# Reshaping a nanobody against an archaeal ferrous iron transport protein A

The target was ferrous iron transport protein A from a Candidatus Woesearchaeota archaeon. The site on it took in helices, strands and the loops between them.

Target sequence: MLLSDTTSSEKVKLVEIKDRSLKIHLLKLGIQEGDVVTISHKVSHGPFILQHKSQEIALGSKNLSQIEVRHYSN

Starting nanobody (VHH): QVQLVESGGGLVQVGGSLRLSCVVSGSFSELSAMGWYRQAPGKRREMVADIYFLGDTDYAGSVKGRFTISRDNAKKTSYLQMNNVKPEDTGVYYCRLALRNEYWGQGTQVTVSS

Folding the sequences together gives this model.
């Protein structure tokens, strides 16, 4: 499923980061395919927040469609 | 403390241009979203434009092609270039900084006159 399909406060595993520039920038922040992250939504029409360890990143709608994830149940 | 200060609002003729600025003082993350929202009398505050950490943008349909958002992380500043303004663009314009927490400016009035 895509990151845009997630609900608030959900843990997901990053399966694929489809956009090369996004993938490189996330890697510079220590985030790569296979990592488990927490997704949170802010108020209506607010950004999706990707949380990994102590880092928080506000993602735009274009990036949400570039990240494939799956539910993390562990 | 985080504070947002808008500037550049005022009176502008239909078809004219205006540039809004928003400076962030205090804590700032380049990973945040920055944006501009507006509220006309008797209406809900609506999104105008957002810009994200990679420079990707999103616009309301009513302003697409006329307005441009940009950011300068070194100056902790976002800009809204308003071109070909219309009467419906009249309202109070608020800048927004969003990550886990969100912060708003006090607003700057834009009035489009014929």
């Amino acid at each position: 499923m895509l990151l845009s399909d997630t609900t608030s406060s959900e843990k997901v595993k990053l399966v694929e980061i489809k956009d090369r520039s996004l993938k490189i920038h996330l890697l510079k922040l220590g985030i790569q395919e296979g990592d488990v992250v927490t997704i949170s939504h802010k108020v209506s029409h607010g950004p999706f927040i990707l949380q990994h360890k102590s880092q928080e990143i506000a993602l735009g709608s274009k990036n949400l469609s570039q990240i494939e994830v799956r539910h993390y149940s562990n | 403390q985080v504070q947002l200060v808008e500037s550049g609002g005022g009176l502008v003729q239909v078809g004219g241009s205006l540039r809004l600025s928003c400076v962030v003082s205090g804590s700032f993350s380049e990973l945040s979203a920055m944006g501009w929202y507006r509220q006309a009398p008797g209406k809900r505050r609506e999104m105008v434009a957002d810009i994200y950490f990679l420079g990707d943008t999103d616009y309301a349909g009513s302003v697409k092609g006329r307005f441009t958002i940009s950011r300068d992380n070194a100056k902790k500043t976002s800009y809204l270039q308003m071109n070909n303004v219309k009467p419906e663009d009249t309202g109070v314009y608020y800048c927004r900084l969003a990550l886990r927490n969100e912060y708003w400016g006090q607003g700057t009035q834009v009035t489009v006159s014929s």

Every structure and outcome here was computed, so gains and losses in binding are predictions rather than measurements. Residues are numbered sequentially along each chain, not by an antibody scheme. All changes were made to the nanobody, and each design was compared with the parent sequence, meaning the best one so far.

## Ser32Tyr/Asp58Gly

Ser32 in CDR1 only grazed target Ala58, and Asp58 in CDR2 grazed target Ser61. The design underperformed the starting sequence in silico. Tyr32 gained nothing from its ring, Gly58 made no lasting contact, and the nanobody's Leu54 lost target Leu22.

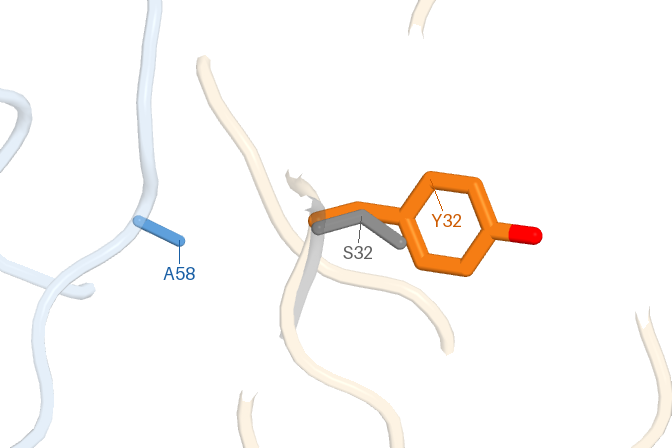
Ser32Tyr beside target Ala58, with the old side chain gray, the new one orange and target residues blue. Here and below, any dashes link polar atoms that lie close in one sampled model; the text follows the consensus of the predictions, so the two can differ.

## Ser32Val/Phe53Leu

Ser32 lay at the edge of target Ala58, while Phe53 in CDR2 rested against target Ile57. This pair underperformed by a wide margin in silico. Val32 stayed marginal and Leu53 lost steady contact, suggesting that leucine could not stand in for the flat ring.

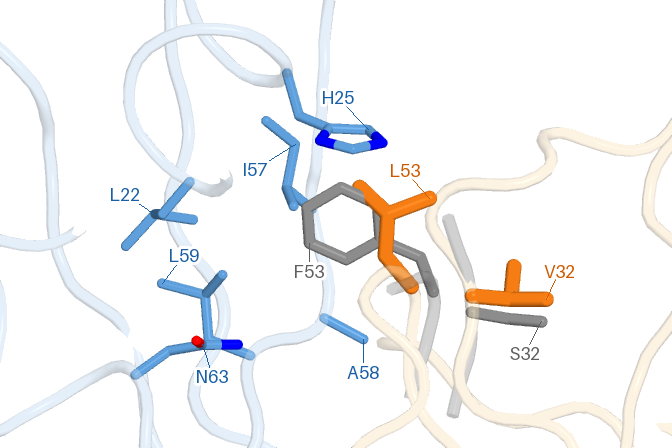
Phe53Leu and Ser32Val, with target Leu22, His25, Ile57, Ala58 and Leu59.

## Leu31Asn/Asp56Glu

Leu31 in CDR1 touched target Leu29 and Ile57 and formed a backbone hydrogen bond with target Ala58. Asp56 in CDR2 skimmed target Gly60, Lys62 and Asn63. In silico, the design outperformed the parent sequence and replaced it.

Asn31 kept the Ile57 and Ala58 contacts and hydrogen-bonded to the backbone of target Glu56. The nanobody's new Glu56 lay against target Gly60 and Lys62, bonding to the backbone of Ser61, Lys62 and Asn63 and to the Asn63 side chain. An extra methylene probably brought its carboxylate within reach, though either change may have contributed to the gain.

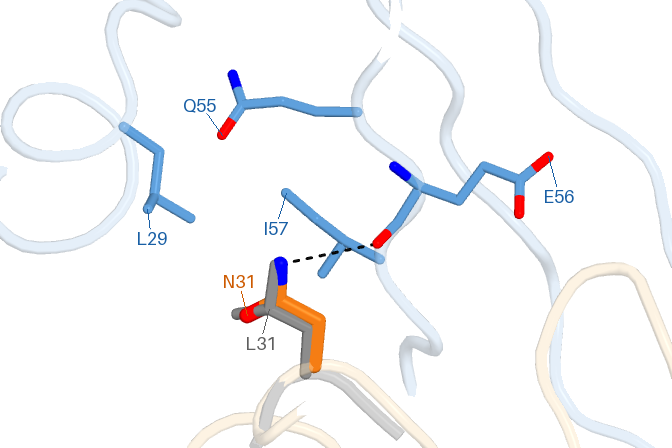
Leu31Asn among target Leu29, Gln55, Glu56 and Ile57.

## Glu30Asp/Ala98Leu

Glu30 in CDR1 had no regular partner, and Ala98 in CDR3 touched target Pro47. The result outperformed the parent sequence in silico, and both changes were carried forward. Asp30 remained unengaged, whereas Leu98 reached target Val43 as well as Pro47. Better coverage of this nonpolar patch is the likelier explanation.

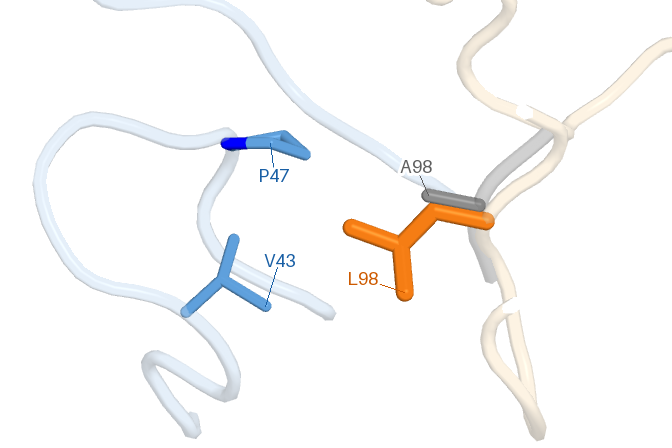
Ala98Leu next to target Val43 and Pro47.

## Tyr52Val/Leu54Glu

In CDR2, Tyr52 covered target Pro47, Leu59 and Gly60, and Leu54 met target Leu22 and His25. The design underperformed heavily in silico. Val52 touched only target Ala58 and Leu59. Glu54 hydrogen-bonded to His25 but left Leu22, and neighboring Phe53 lost target Leu22, Leu26 and Leu29. The new bond apparently could not repay the lost hydrophobic contact.

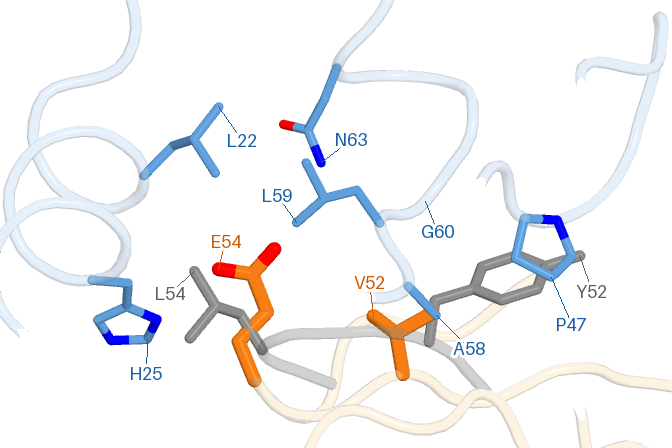
Tyr52Val and Leu54Glu, with target Leu22, His25, Pro47, Ala58, Leu59 and Gly60.

## Tyr52Arg/Leu98Ala

Tyr52 spanned target Pro47, Leu59 and Gly60, with Leu98 against target Val43 and Pro47. A large underperformance followed in silico. Arg52 retained only Gly60, and Ala98 just brushed Pro47 and Ala58. Both changes uncovered the proline, which may explain the drop.

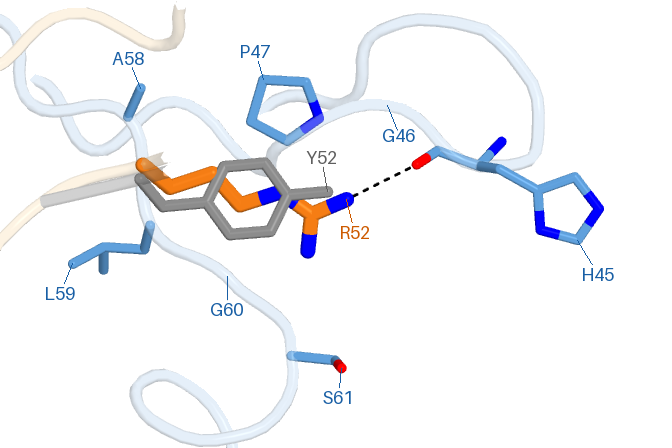
Tyr52Arg near target Pro47, Leu59, Gly60 and Ser61.

## Leu54Phe/Thr57Glu

Leu54 sat against target Leu22 and His25, while Thr57 in CDR2 lightly touched target Lys62. In silico, this design badly underperformed the parent sequence. Phe54 kept the same partners, Glu57 found none, and the nanobody's Phe53 lost Leu22. Adjacent rings may have crowded each other, but the contacts do not fully explain so large a loss.

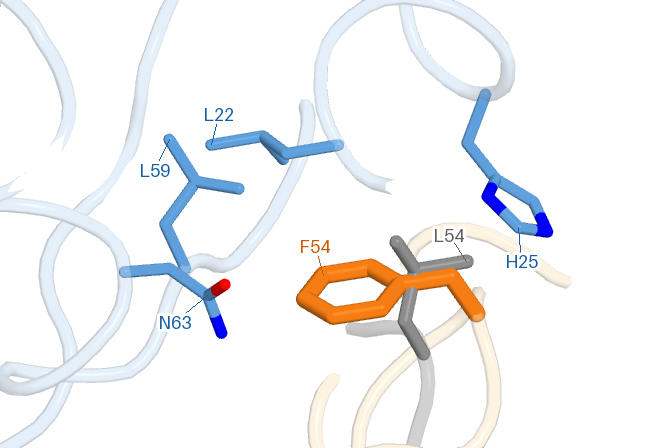
Leu54Phe with target Leu22, His25, Leu59 and Asn63.

## Asn31Phe/Glu56Met

Asn31 contacted target Ile57 and the Ala58 backbone, and the nanobody's Glu56 was hydrogen-bonded along target Ser61 to Asn63. The pair strongly underperformed in silico. Phe31 added target Leu29, but Met56 merely leaned on Asn63. Methionine has length without a carboxylate, and the missing hydrogen bonds probably outweighed the added contact.

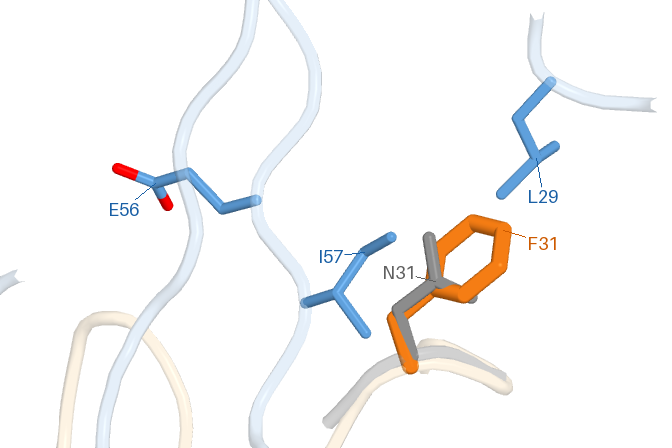
Asn31Phe beside target Leu29, Glu56 and Ile57.

## Glu56Asn/Leu99Ile

The nanobody's Glu56 gripped target Gly60 to Asn63, and Leu99 in CDR3 lay along target Glu56, Ile57 and Ala58. Here the underperformance in silico was large. Asn56, shorter and neutral, scarcely reached Lys62 and Asn63. Ile99 lost Ala58, perhaps because branching near the backbone fitted the strand poorly.

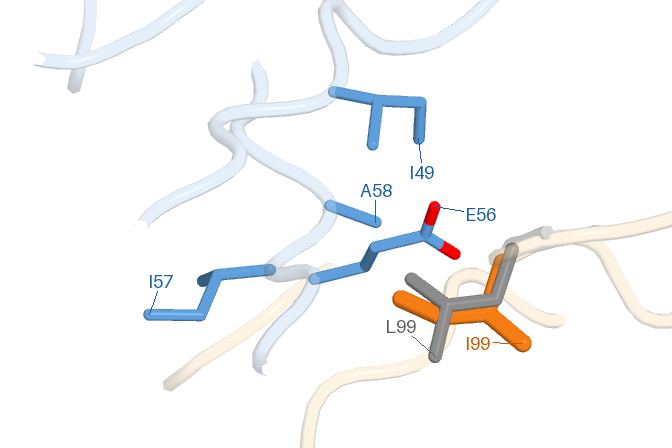
Leu99Ile with target Ile49, Glu56, Ile57 and Ala58.

## Tyr52Ser/Glu56Trp

Tyr52 rested on target Pro47, Leu59 and Gly60, near the bonds from the nanobody's Glu56 to target Ser61, Lys62 and Asn63. The design underperformed severely in silico. Its placement on the target was too uncertain to assign contacts, though removing a ring and a carboxylate together plausibly cost two anchors.

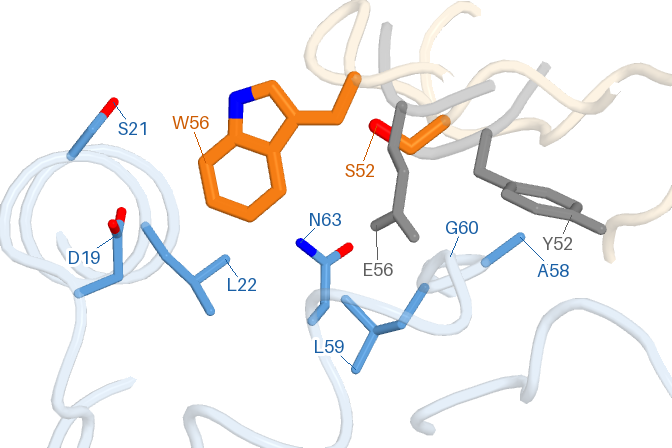
Glu56Trp and Tyr52Ser, with target Leu22, Ala58, Leu59, Gly60 and Asn63.

## Tyr52Ser/Leu98Arg

Tyr52 and Leu98 shared target Pro47, with the tyrosine also on Leu59 and Gly60 and the leucine on Val43. This combination underperformed the parent sequence by far in silico. No reliable binding arrangement emerged, but a small polar residue and a charged one would be expected to suit this nonpolar patch poorly.

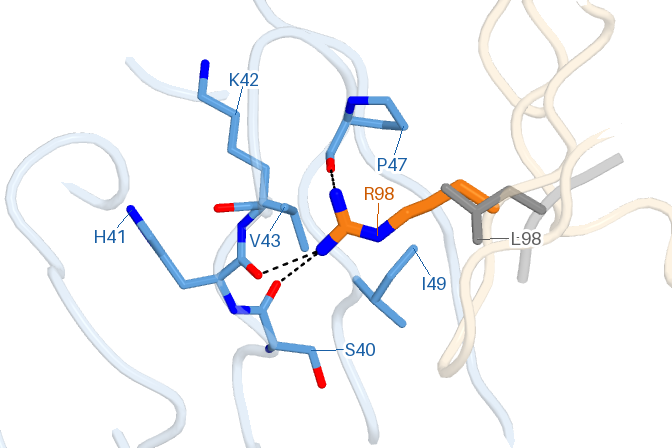
Leu98Arg near target Lys42, Val43, Pro47 and Ile49.

## Leu99His/Glu102Lys

Leu99 ran along target Glu56 to Ala58, and Glu102 in CDR3 brushed target Val43. In silico, the design underperformed sharply. His99 kept only target Glu56, and Lys102 had no stable partner. The polar ring probably matched the strand less well than leucine had.

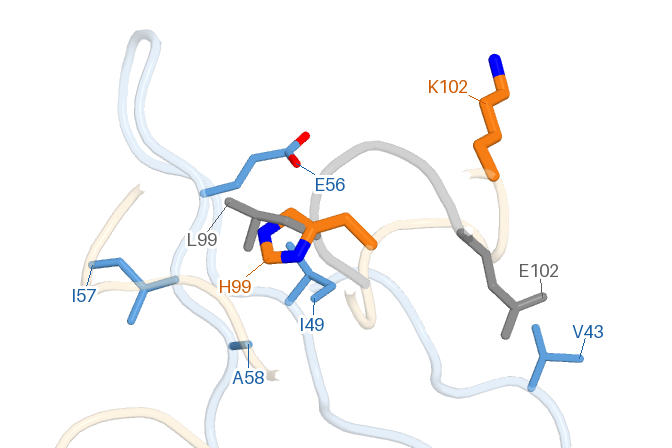
Leu99His and Glu102Lys, with target Val43, Glu56, Ile57 and Ala58.

## Phe53Ile/Glu56Asp

Phe53 now nestled among target Leu22, Leu26, Leu29, Ile57 and Leu59, with a backbone hydrogen bond to Ala58. The nanobody's Glu56 held target Gly60 to Asn63. Changing both produced a steep underperformance in silico. Ile53 touched only target His25, Asp56 lost the hydrogen bonds, and the nanobody's Ala33 left target Pro47. Both replacements seemed too short for their sites.

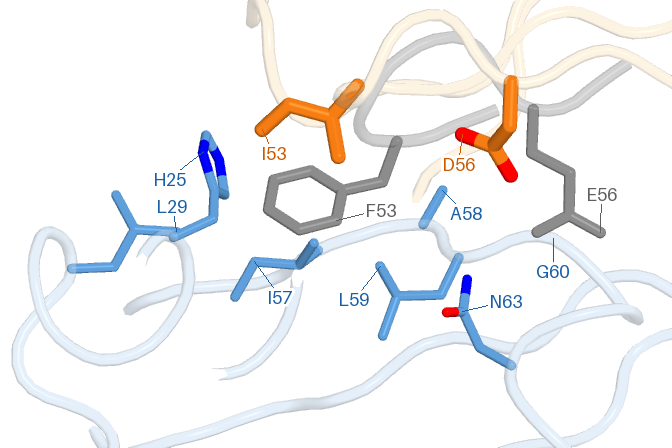
Phe53Ile and Glu56Asp, with target His25, Leu29, Ile57, Leu59, Gly60 and Asn63.

## Arg100Lys/Glu102Thr

Arg100 in CDR3 formed a salt bridge with target Glu56 and a backbone hydrogen bond with target Lys42, while Glu102 skimmed target Val43. The design performed about level with the parent sequence in silico and was not kept. Lys100 preserved the Lys42 bond and still lay against Glu56, without the salt bridge, and Thr102 made no lasting contact. That salt bridge thus appeared dispensable.

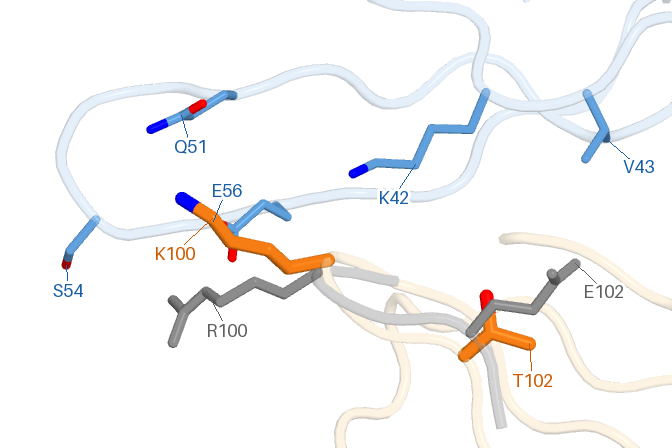
Arg100Lys and Glu102Thr, with target Lys42, Val43 and Glu56.

## Asn31Leu/Ser32Ile

Asn31 met target Ile57 and the Ala58 backbone, and Ser32 only just reached Ala58. The design greatly underperformed in silico, and its position on the target could not be modelled reliably. Leu31 had been compatible with the starting interface, so suspicion fell on Ile32. Every design that enlarged Ser32 fared worse, though always with a second change.

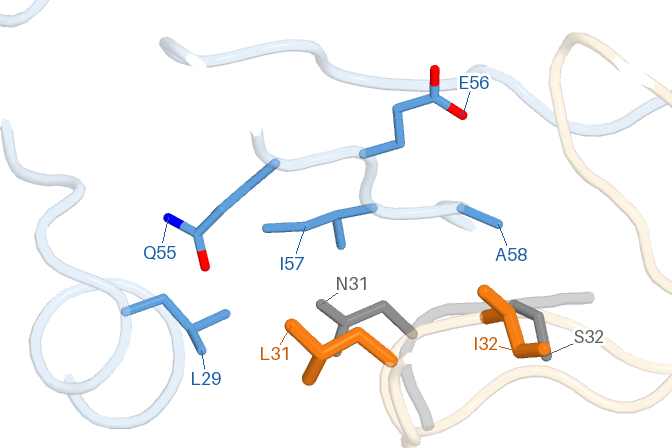
Asn31Leu and Ser32Ile, with target Leu29, Glu56, Ile57 and Ala58.

## Ala33Gly/Arg100Phe

Ala33 in CDR1 touched target Pro47, and Arg100 engaged target Lys42 and Glu56. This pair markedly underperformed the parent sequence in silico. Gly33 lost the proline, and Phe100 gave up the salt bridge and the Lys42 bond for target Ser40 and a backbone bond with Glu56. The nanobody's Asn31 also lost target Ile57 and Ala58. Since lysine had been tolerated without the salt bridge, this wider rearrangement was the likelier cause.

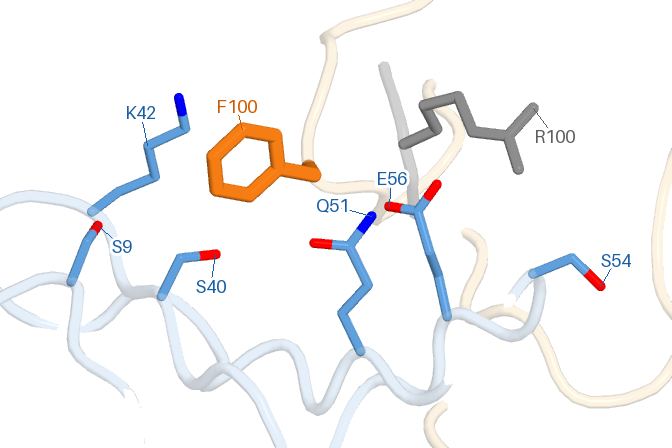
Arg100Phe among target Ser40, Lys42, Gln51 and Glu56.

## Tyr52Met/Phe53Ala

Tyr52 covered target Pro47, Leu59 and Gly60, and Phe53 occupied the leucine-rich pocket beside target Ile57. The design underperformed in silico. Met52 kept all the tyrosine's partners, while Ala53 retained only Ile57 and the backbone bond to target Ala58. The nanobody's Leu54 picked up target Ile57 and Leu59, perhaps softening the loss of the ring.

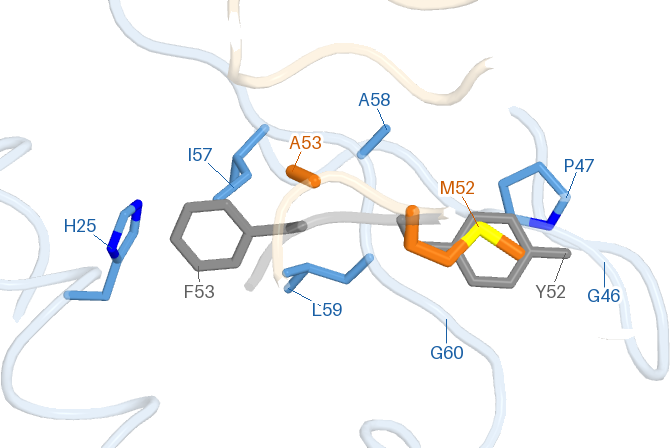
Phe53Ala and Tyr52Met, with target His25, Pro47, Ile57, Ala58, Leu59 and Gly60.

## Phe53Trp/Gly55Asp

Phe53 contacted target Leu22, Leu26, Leu29, Ile57, Leu59 and the Ala58 backbone, while Gly55 in CDR2 had no steady partner. In silico, the design outperformed the parent sequence, and both changes were kept. Trp53 preserved those contacts and added target His25, although the nanobody's Leu54 lost Leu22. Asp55 stayed unengaged, so the larger ring probably helped by filling the pocket more completely.

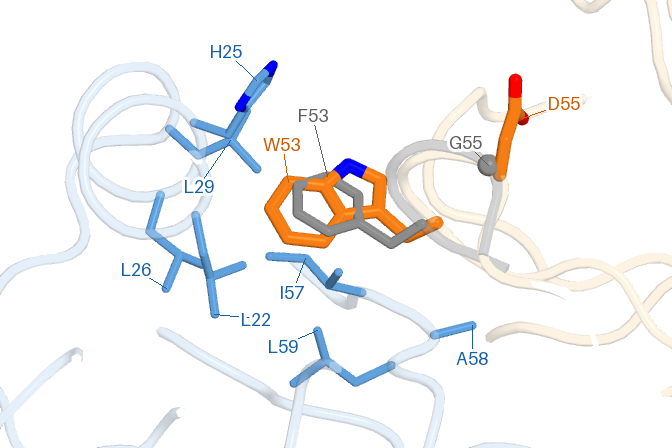
Phe53Trp and Gly55Asp, with target Leu22, His25, Leu26, Leu29, Ile57 and Leu59.

## The resulting nanobody

The best design overall carried Glu30Asp/Leu31Asn/Phe53Trp/Gly55Asp/Asp56Glu/Ala98Leu. It far outperformed the starting sequence in silico, and its interface was predicted with confidence.

Final sequence: QVQLVESGGGLVQVGGSLRLSCVVSGSFSDNSAMGWYRQAPGKRREMVADIYWLDETDYAGSVKGRFTISRDNAKKTSYLQMNNVKPEDTGVYYCRLLLRNEYWGQGTQVTVSS

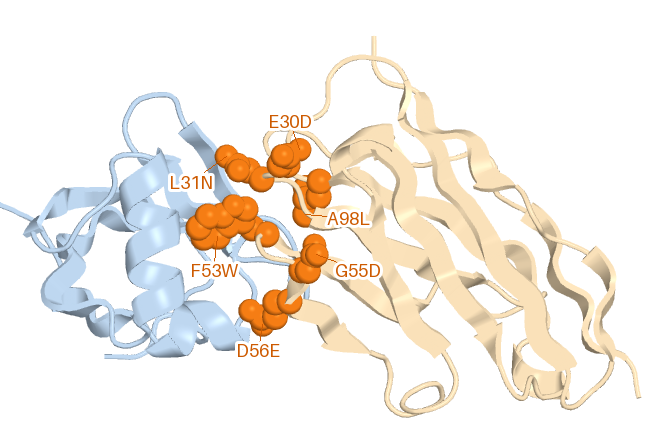
The final complex, with the target pale blue, the nanobody pale orange and side chains that differ from the start as orange spheres.

## What this target wants from a binder

The predictions favored a large aromatic at nanobody position 53, preferably tryptophan, in the pocket formed by target Leu22, His25, Leu26, Leu29, Ile57 and Leu59. At position 56 they favored glutamate, with the reach and charge to bond along target Ser61 to Asn63. Target Pro47 was best covered by the nanobody's Ala33, Tyr52 and Leu98.

Along the target strand from Glu56 to Ala58, the models preferred asparagine at nanobody position 31, leucine at 99, and arginine or lysine at 100. Backbone hydrogen bonds from positions 31 and 53 tied the nanobody to target Ala58, and leucine suited position 54, beside target His25.

The predictions argued against enlarging Ser32, shrinking the residue at 53, shortening or neutralizing the glutamate at 56, and placing charged or small polar side chains over target Pro47. Because changes always came in pairs, each single-position preference remains an inference.